Designing a minibinder against a bacterial thioredoxin-dependent peroxiredoxin

The target is a bacterial thioredoxin-dependent peroxiredoxin, with the sequence: MALNPGDPAPSLSIRNQSGKTVKLSDYSGKYVLLYFYPKDNTPGCTIEAKSLRDHYAEFTKLNAVILGVSKQDETSHKEFISQHQLPFDLLVDSDGTLAKSVGVDSIPVVGLLKRQSVLIDPAGRIAKIYRDVDAGKHAEEVLADIQKVQKQPKQK

The starting binder is: SSFRDKAFAAATGLMEFLGEEWEPELRESMKKMSPEERRMMEEVMNSPEFQEILREWERRQAQ

Structure prediction before any mutation:
């Protein structure tokens, strides 16, 4: 099943680093960035998380929420958040079901999730899919995309 | 595609997404593989095709 911009995002109900269930409907009215990454506390994944952290106030100003997604468990996610003071939740996609539902690829055989992202608009529809993410530049890329969407609606 | 093709993609994918941590991660994943899968992964890593990709990748890392 291929997802395209404009399609409704699949519903999700998945645990975060604290075991709390996160539902996409909890963020109705906001942009949601689901950013998928291979593994907690690896160099590229740390760069990406810290860059998103450092831009977090800008995301909040644009009415956007960041949710990170990988296969590692609650303990690993808690440690990653604590070590880098991440201001956003990390979701536990241990079997890759969430990634599959939104068309995010995994590395063959080993099963770690690729660095890909899905931007969901305030109406719960896919705004953009990022299949080739640069860990250090992604935050700025997504912020620019949100700003472009917000400036495109015809006035009236 | 055959497991050999998938094994090749696994190793190159780890190089792409984990960088220098690719081989330790692959070795950890291999502990969960069947003996047959592990043997095939070793054959892929030792293959001329993979070794050429690895040498080129290491050259780029050194620059």
């Amino acid at each position: 099943m291929a997802l395209n911009p404009g399609d409704p995002a699949p519903s999700l109900s998945i645990r975060n680093q604290s075991g709390k269930t996160v539902k996409l409907s909890d963020y109705s009215g906001k942009y949601v960035l689901l950013y998928f990454y291979p593994k907690d506390n690896t160099p590229g994944c740390t760069i990406e998380a810290k860059s998103l952290r450092d831009h977090y106030a800008e995301f909040t100003k644009l009415n956007a929420v960041i949710l990170g997604v990988s296969k590692q468990d609650e303990t690993s996610h808690k440690e990653f958040i604590s070590q880098h003071q991440l201001p956003f939740d990390l979701l536990v996609d241990s079997d890759g079901t969430l990634a599959k539902s939104v068309g995010v690829d995994s590395i063959p055989v080993v099963g770690l999730l690729k660095r890909q992202s899905v931007l969901i608009d305030p109406a719960g529809r896919i705004a953009k899919i990022y299949r080739d993410v640069d860990a250090g530049k992604h935050a700025e890329e997504v912020l620019a995309d949100i700003q472009k969407v917000q400036k495109q609606p015809k006035q009236k | 595609s055959s497991f050999r093709d998938k094994a090749f993609a696994a190793a190159t994918g780890l190089m792409e997404f984990l960088g220098e941590e690719w081989e330790p991660e692959l070795r950890e994943s291999m502990k969960k593989m069947s003996p047959e899968e592990r043997r095939m992964m070793e054959e892929v890593m030792n293959s001329p095709e993979f070794q050429e990709i690895l040498r080129e990748w290491e050259r780029r890392q050194a620059q």

All structures and binding outcomes here are computed predictions, and none has been tested by experiment.

The first variant puts arginine in place of the binder's Lys6, which grazes target Pro108 and Val109, and histidine in place of Ser29, which rests on target Val110. With these mutations, the binder may well bind the target more avidly. Arg6 settles against Val109, while His29 keeps the Val110 contact and adds a hydrogen bond to its backbone. Either longer side chain could be responsible, and both are carried forward.

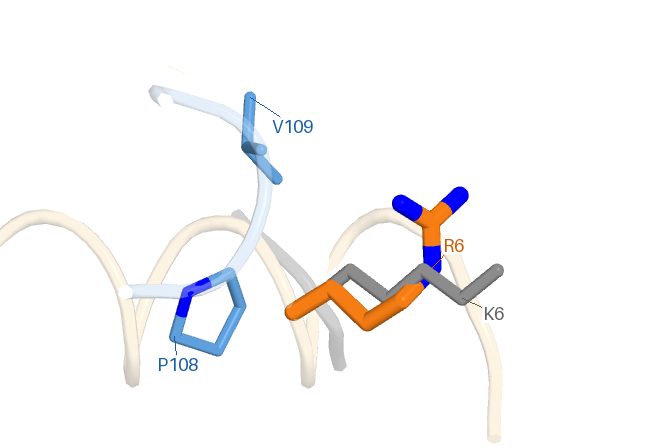
Arginine in place of Lys6 near Pro108 and Val109, with the old side chain gray, the new one orange and target residues blue. Dashes in these pictures mark polar contacts in a single prediction; the text goes by what most predictions agree on, which may be fewer bonds.

The next variant has isoleucine in place of Glu21, which lies against target Pro43, and phenylalanine in place of His29, the partner of target Val110. Predicted affinity, relative to the best design so far, is sharply reduced. No reliable bound arrangement emerges. Phenylalanine cannot make histidine's hydrogen bond, but the change at position 21 may matter as much.

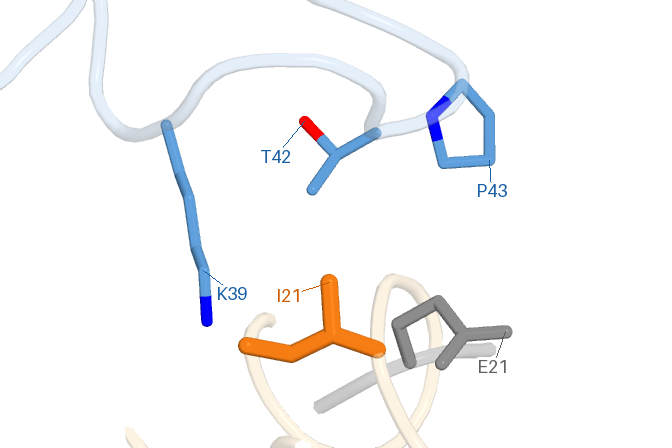
Isoleucine in place of Glu21, laid onto the earlier pose, with target Lys39, Thr42 and Pro43.

Another variant places glutamine at Ala9, asparagine at Leu14, glutamate at Phe17 and valine at Met33. On the target, Ala9 meets Pro108, Leu14 meets Val110, Phe17 spans Pro38, Ile107, Lys114 and Arg115, and Met33 brushes Val109. If the binder takes on these mutations, its predicted engagement is severely impaired. Its placement becomes uncertain, perhaps because polar groups now face a largely nonpolar surface.

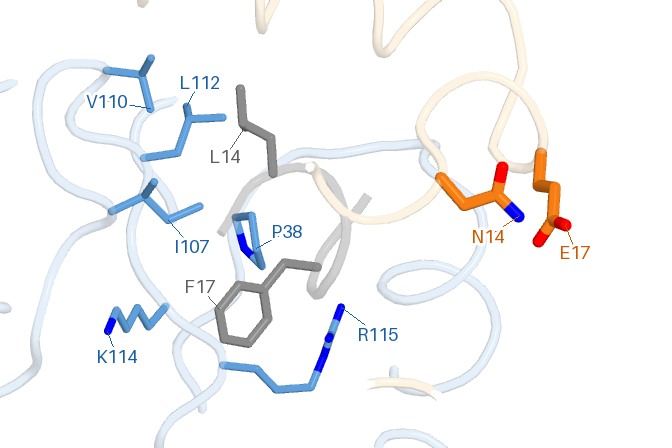
Glutamate at 17 and asparagine at 14, laid onto the earlier pose, with target Pro38, Ile107, Val110, Leu112, Lys114 and Arg115.

Phenylalanine in place of Leu14, which touches target Val110, comes with valine in place of Glu21, beside target Pro43. Introduced into this binder, the pair is a major setback for predicted binding. The complex has no dependable geometry. The ring may crowd Val110, and valine, branched close to the backbone, generally suits a helix less well than glutamate.

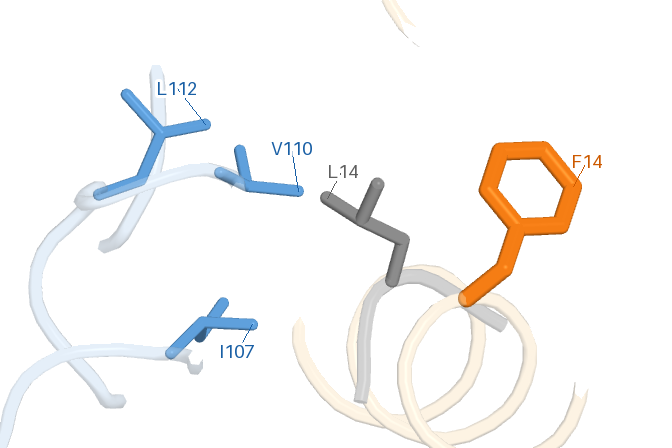
Phenylalanine in place of Leu14, with target Ile107, Val110 and Leu112.

Tyrosines next replace Leu26 and Met33, which lightly touch target Val110 and Val109, respectively. With both rings, the binder may well bind far less avidly. The model finds no convincing fit. At least one ring may lack room, though the pair does not reveal which.

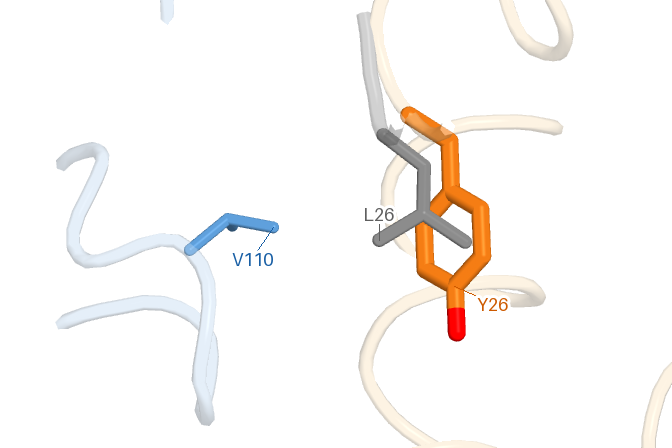
Tyrosine in place of Leu26, with target Val110.

Glutamate then replaces Leu14, against target Val110, and glutamine replaces Met33, at the edge of target Val109. Expected affinity after these mutations is greatly reduced, and the binder has no well-defined seat. Burying a carboxylate against valine would strip it of water without supplying a partner, a plausible cause.

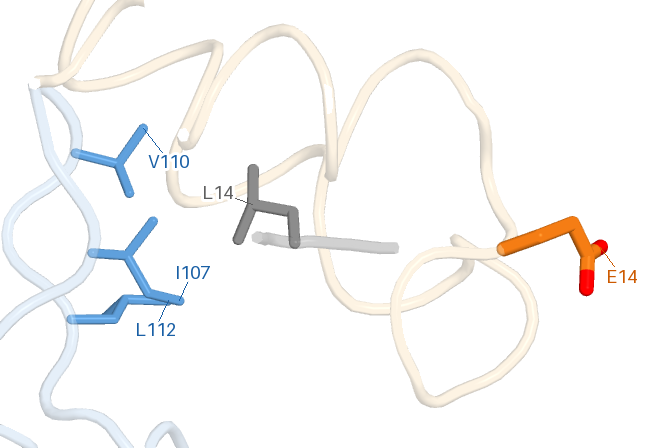
Glutamate in place of Leu14, laid onto the earlier pose, with target Ile107, Val110 and Leu112.

The following variant has valine in place of Arg6, phenylalanine in place of Leu14, aspartate in place of Glu21 and glutamate in place of His29. The old residues touch target Val109, Val110, Pro43 and Val110, in that order. If the binder takes on this set, its engagement will likely be badly impaired. No trustworthy complex results. Phe14 is again a suspect, though the shorter side chains at 6 and 21 could also give up contact.

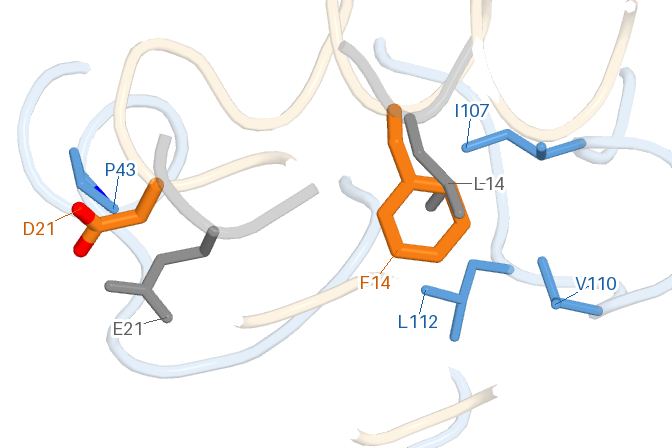
Phenylalanine at 14 and aspartate at 21, with target Pro43, Ile107, Val110 and Leu112.

Proline replaces Ala10, histidine Leu14, methionine Glu21 and serine Glu25. On the target, the first three meet Val109, Val110 and Pro43, while Glu25 touches Leu112 and forms a salt bridge with Lys39. Together the mutations are a large setback for modelled binding, leaving the orientation unresolved. Proline may disrupt the first helix, and serine cannot form the salt bridge.

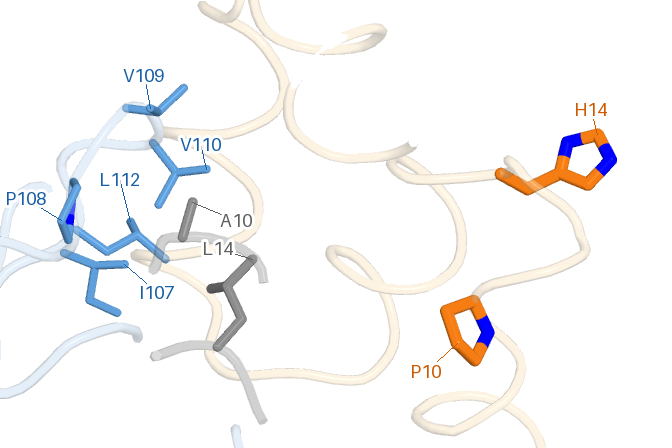
Histidine at 14 and proline at 10, laid onto the earlier pose, with target Ile107, Pro108, Val109, Val110 and Leu112.

Isoleucine in place of Leu14, on target Val110, is paired with aspartate in place of Glu25, which meets target Lys39 and Leu112. With these mutations, the binder is predicted to bind much less avidly. No credible docking remains. Both preserve chemical character, so shape or reach may matter: isoleucine branches earlier, and aspartate is one carbon shorter.

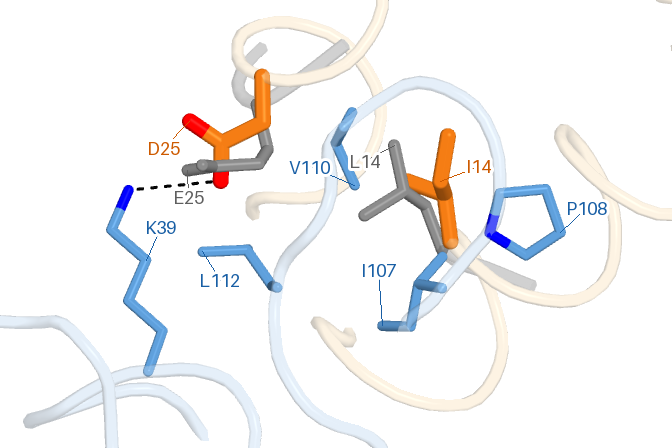
Isoleucine at 14 and aspartate at 25, with target Lys39, Ile107, Pro108, Val110 and Leu112.

Leucine replaces Ala7, which just reaches target Val109, and glutamine replaces Phe17, which lies against target Pro38, Ile107, Lys114 and Arg115. Predicted affinity after these mutations is improved. Leu7 sits against Val109, while binder Phe3 loses that contact. Gln17 gives up Pro38, keeps Ile107 and Lys114, and forms hydrogen bonds with Arg115 involving the backbones of both residues. Binder His29 now touches Val109 and bonds to its backbone. Fuller coverage of the valine and the new polar contacts may both help, and the two mutations are kept.

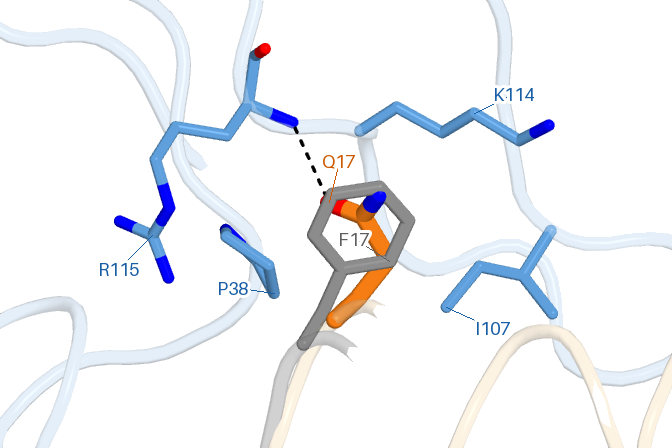
Glutamine in place of Phe17, with target Pro38, Ile107, Lys114 and Arg115.

The next variant puts methionine at Leu7, isoleucine at both Leu14 and Glu25, and serine at Met33. Leu7 and, faintly, Met33 touch target Val109, Leu14 now touches Ile107 and Val110, and Glu25 meets Lys39 and Leu112. If the binder takes these on, its engagement will likely be impaired. Met7 and Ile14 keep their predecessors' contacts, so isoleucine can fit at 14 in this setting. Ile25 only skims target Lys39, Thr42 and Leu112, and both Ser33 and His29 lose Val109. These losses, including the salt bridge, probably explain the decline.

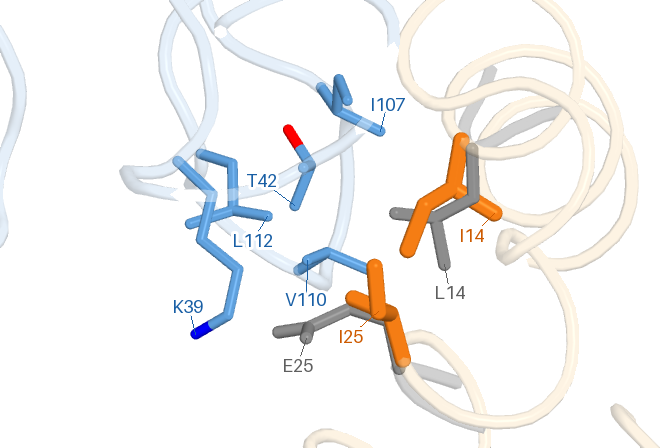
Isoleucines at 14 and 25, with target Lys39, Thr42, Ile107, Val110 and Leu112.

Threonine replaces Ser2 and aspartate replaces Glu20, two loop residues with no lasting target contact. Introduced into this binder, they are an essentially neutral change for predicted binding. Neither new residue engages the target. His29 loses its hydrogen bond to target Val109, which suggests that this bond contributes little. The best design so far stands.

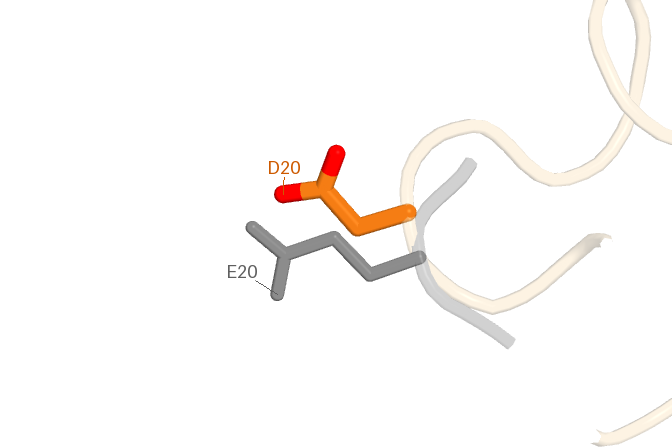
Aspartate in place of Glu20, with no target residue close enough to draw.

Tyrosine in place of Ala10, against target Val109, accompanies isoleucine in place of Leu18, against target Pro38 and Thr42. With these mutations, the binder may well bind far less avidly. It cannot be placed with any assurance. A large ring may not fit where alanine sat, although the altered branching at 18 could also contribute.

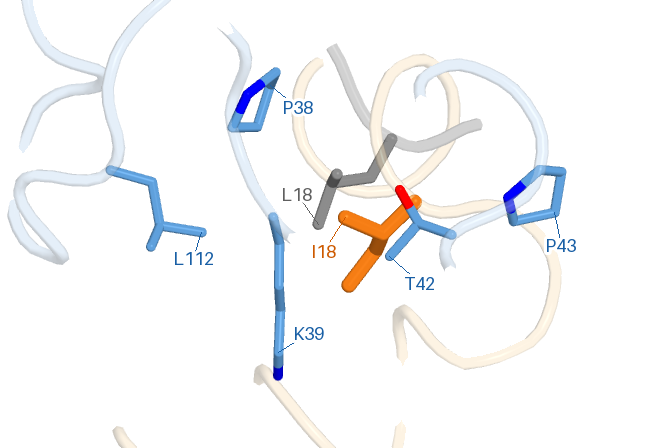
Isoleucine in place of Leu18, with target Pro38, Lys39, Thr42, Pro43 and Leu112.

Aspartate replaces Ala10, on target Val109, and methionine replaces Gln17, which touches target Ile107 and Lys114 and bonds to Arg115. Computed affinity after these mutations is sharply reduced. Yet Asp10 touches Ile107, Val109 and Val110 and hydrogen-bonds to both valine backbones. Met17 meets Pro38, Lys114 and Arg115, keeping only the bond from its own backbone. Binder Arg6 shifts to Pro108, and His29 leaves Val109. The contacts alone do not explain so large a drop, but burying the aspartate's charge may cost more than its bonds repay.

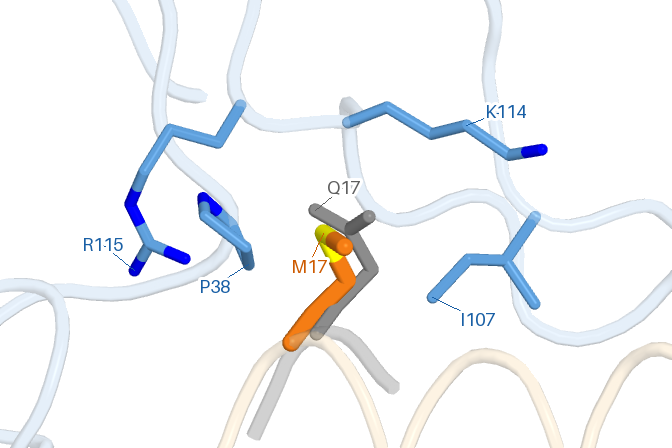
Methionine in place of Gln17, with target Pro38, Ile107, Lys114 and Arg115.

Glutamate replaces Arg6, glycine Leu18, arginine Glu25 and glutamine His29. On the target, Arg6 meets Val109, Leu18 meets Pro38 and Thr42, Glu25 meets Lys39 and Leu112, and His29 spans both valines. If the binder takes on these mutations, its engagement will likely be severely impaired. The prediction settles on no clear complex. Glycine removes a nonpolar side chain, and Arg25 would probably repel Lys39.

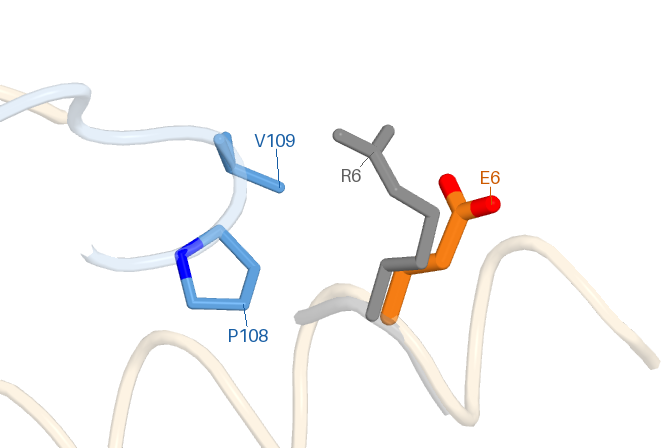
Glutamate in place of Arg6, laid onto the earlier pose, with target Pro108 and Val109.

Lysine returns in place of Arg6, on target Val109, with isoleucine in place of Gln17, the partner of target Ile107, Lys114 and Arg115. Introduced into this binder, the pair is a setback for predicted binding. Lys6 only grazes Pro108 and Val109, and binder Ala9 loses Pro108. Ile17 touches Pro38 and Ile107 but has no hydrogen bonds to Arg115. Both sites seem to give up useful interactions.

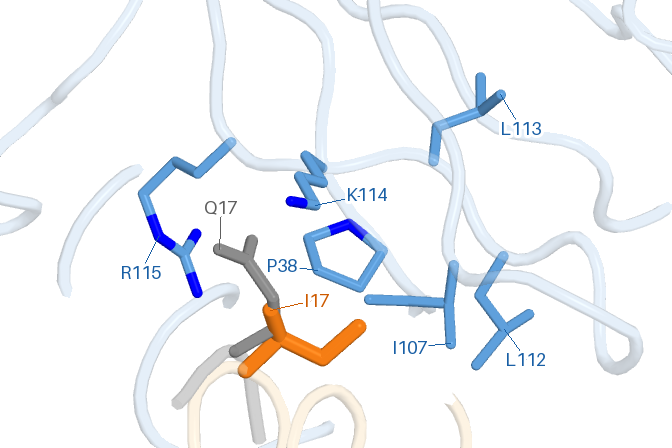
Isoleucine in place of Gln17, with target Pro38, Ile107, Leu112, Leu113, Lys114 and Arg115.

Valine replaces Ala9 and lysine replaces Ala10, which face target Pro108 and Val109, respectively. With these mutations, the binder is expected to bind far less avidly. Its position on the target becomes doubtful. The helix probably approaches too closely here to accept the added bulk.

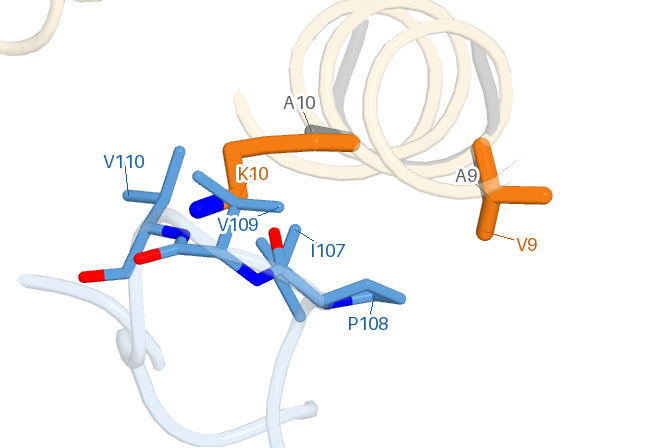
Lysine at 10 and valine at 9, laid onto the earlier pose, with target Ile107, Pro108, Val109 and Val110.

Threonine replaces Ser2 and glutamate replaces Asp5, both clear of the target. Threonine also replaces His29, which touches target Val109 and Val110 and bonds to the Val109 backbone, and tyrosine replaces Met33, which brushes Val109. Predicted affinity after these mutations is improved. Thr2 and Glu5 make no steady contact, Thr29 touches both valines without the hydrogen bond, and Tyr33 lies against Val109. Better nonpolar contact is the likely reason, though no single mutation can be credited. The earlier trouble with two tyrosines may therefore have come from Tyr26 or the different background. All four mutations are kept.

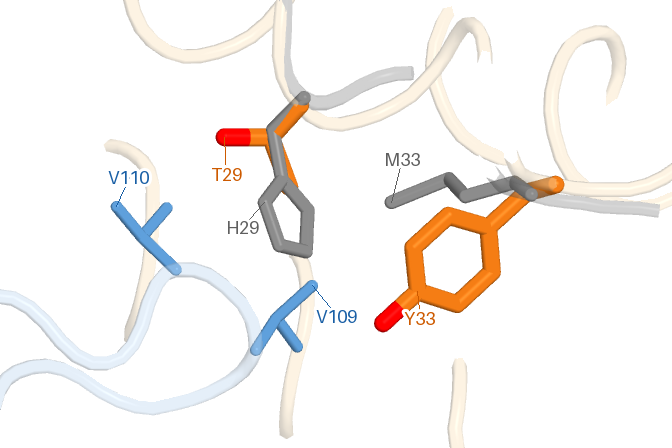
Threonine in place of His29 and tyrosine in place of Met33, with target Val109 and Val110.

This last variant is the best overall, with a confidently modelled interface and far better predicted binding than the start. Its sequence is: STFRERLFAAATGLMEQLGEEWEPELRETMKKYSPEERRMMEEVMNSPEFQEILREWERRQAQ

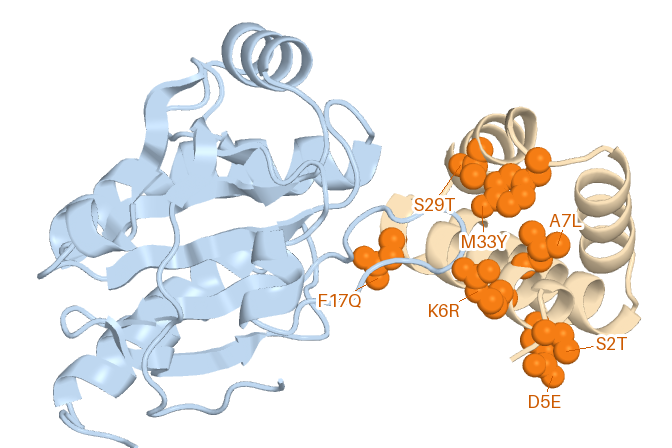
The final complex, with the target pale blue, the binder pale orange and side chains that differ from the start as orange spheres.

The predictions favor a binder that encloses the target's nonpolar loop from Ile107 to Val110. Binder Arg6, Leu7, Ala10, Thr29 and Tyr33 surround Val109, while Leu14 covers Ile107 and Val110. Position 10 appears to need a small side chain, and position 29 can do without a hydrogen bond. Beside this patch, the favored residues are glutamine at 17 for hydrogen bonding to target Arg115, leucine at 18 against Pro38 and Thr42, glutamate at 21 against Pro43, and glutamate at 25 to pair with Lys39.

The predictions argue against bulk, charge or proline at 10, polar or aromatic residues at 14, and loss of the long acidic side chain at 25. Because mutations were always combined, these preferences remain inferences rather than isolated effects.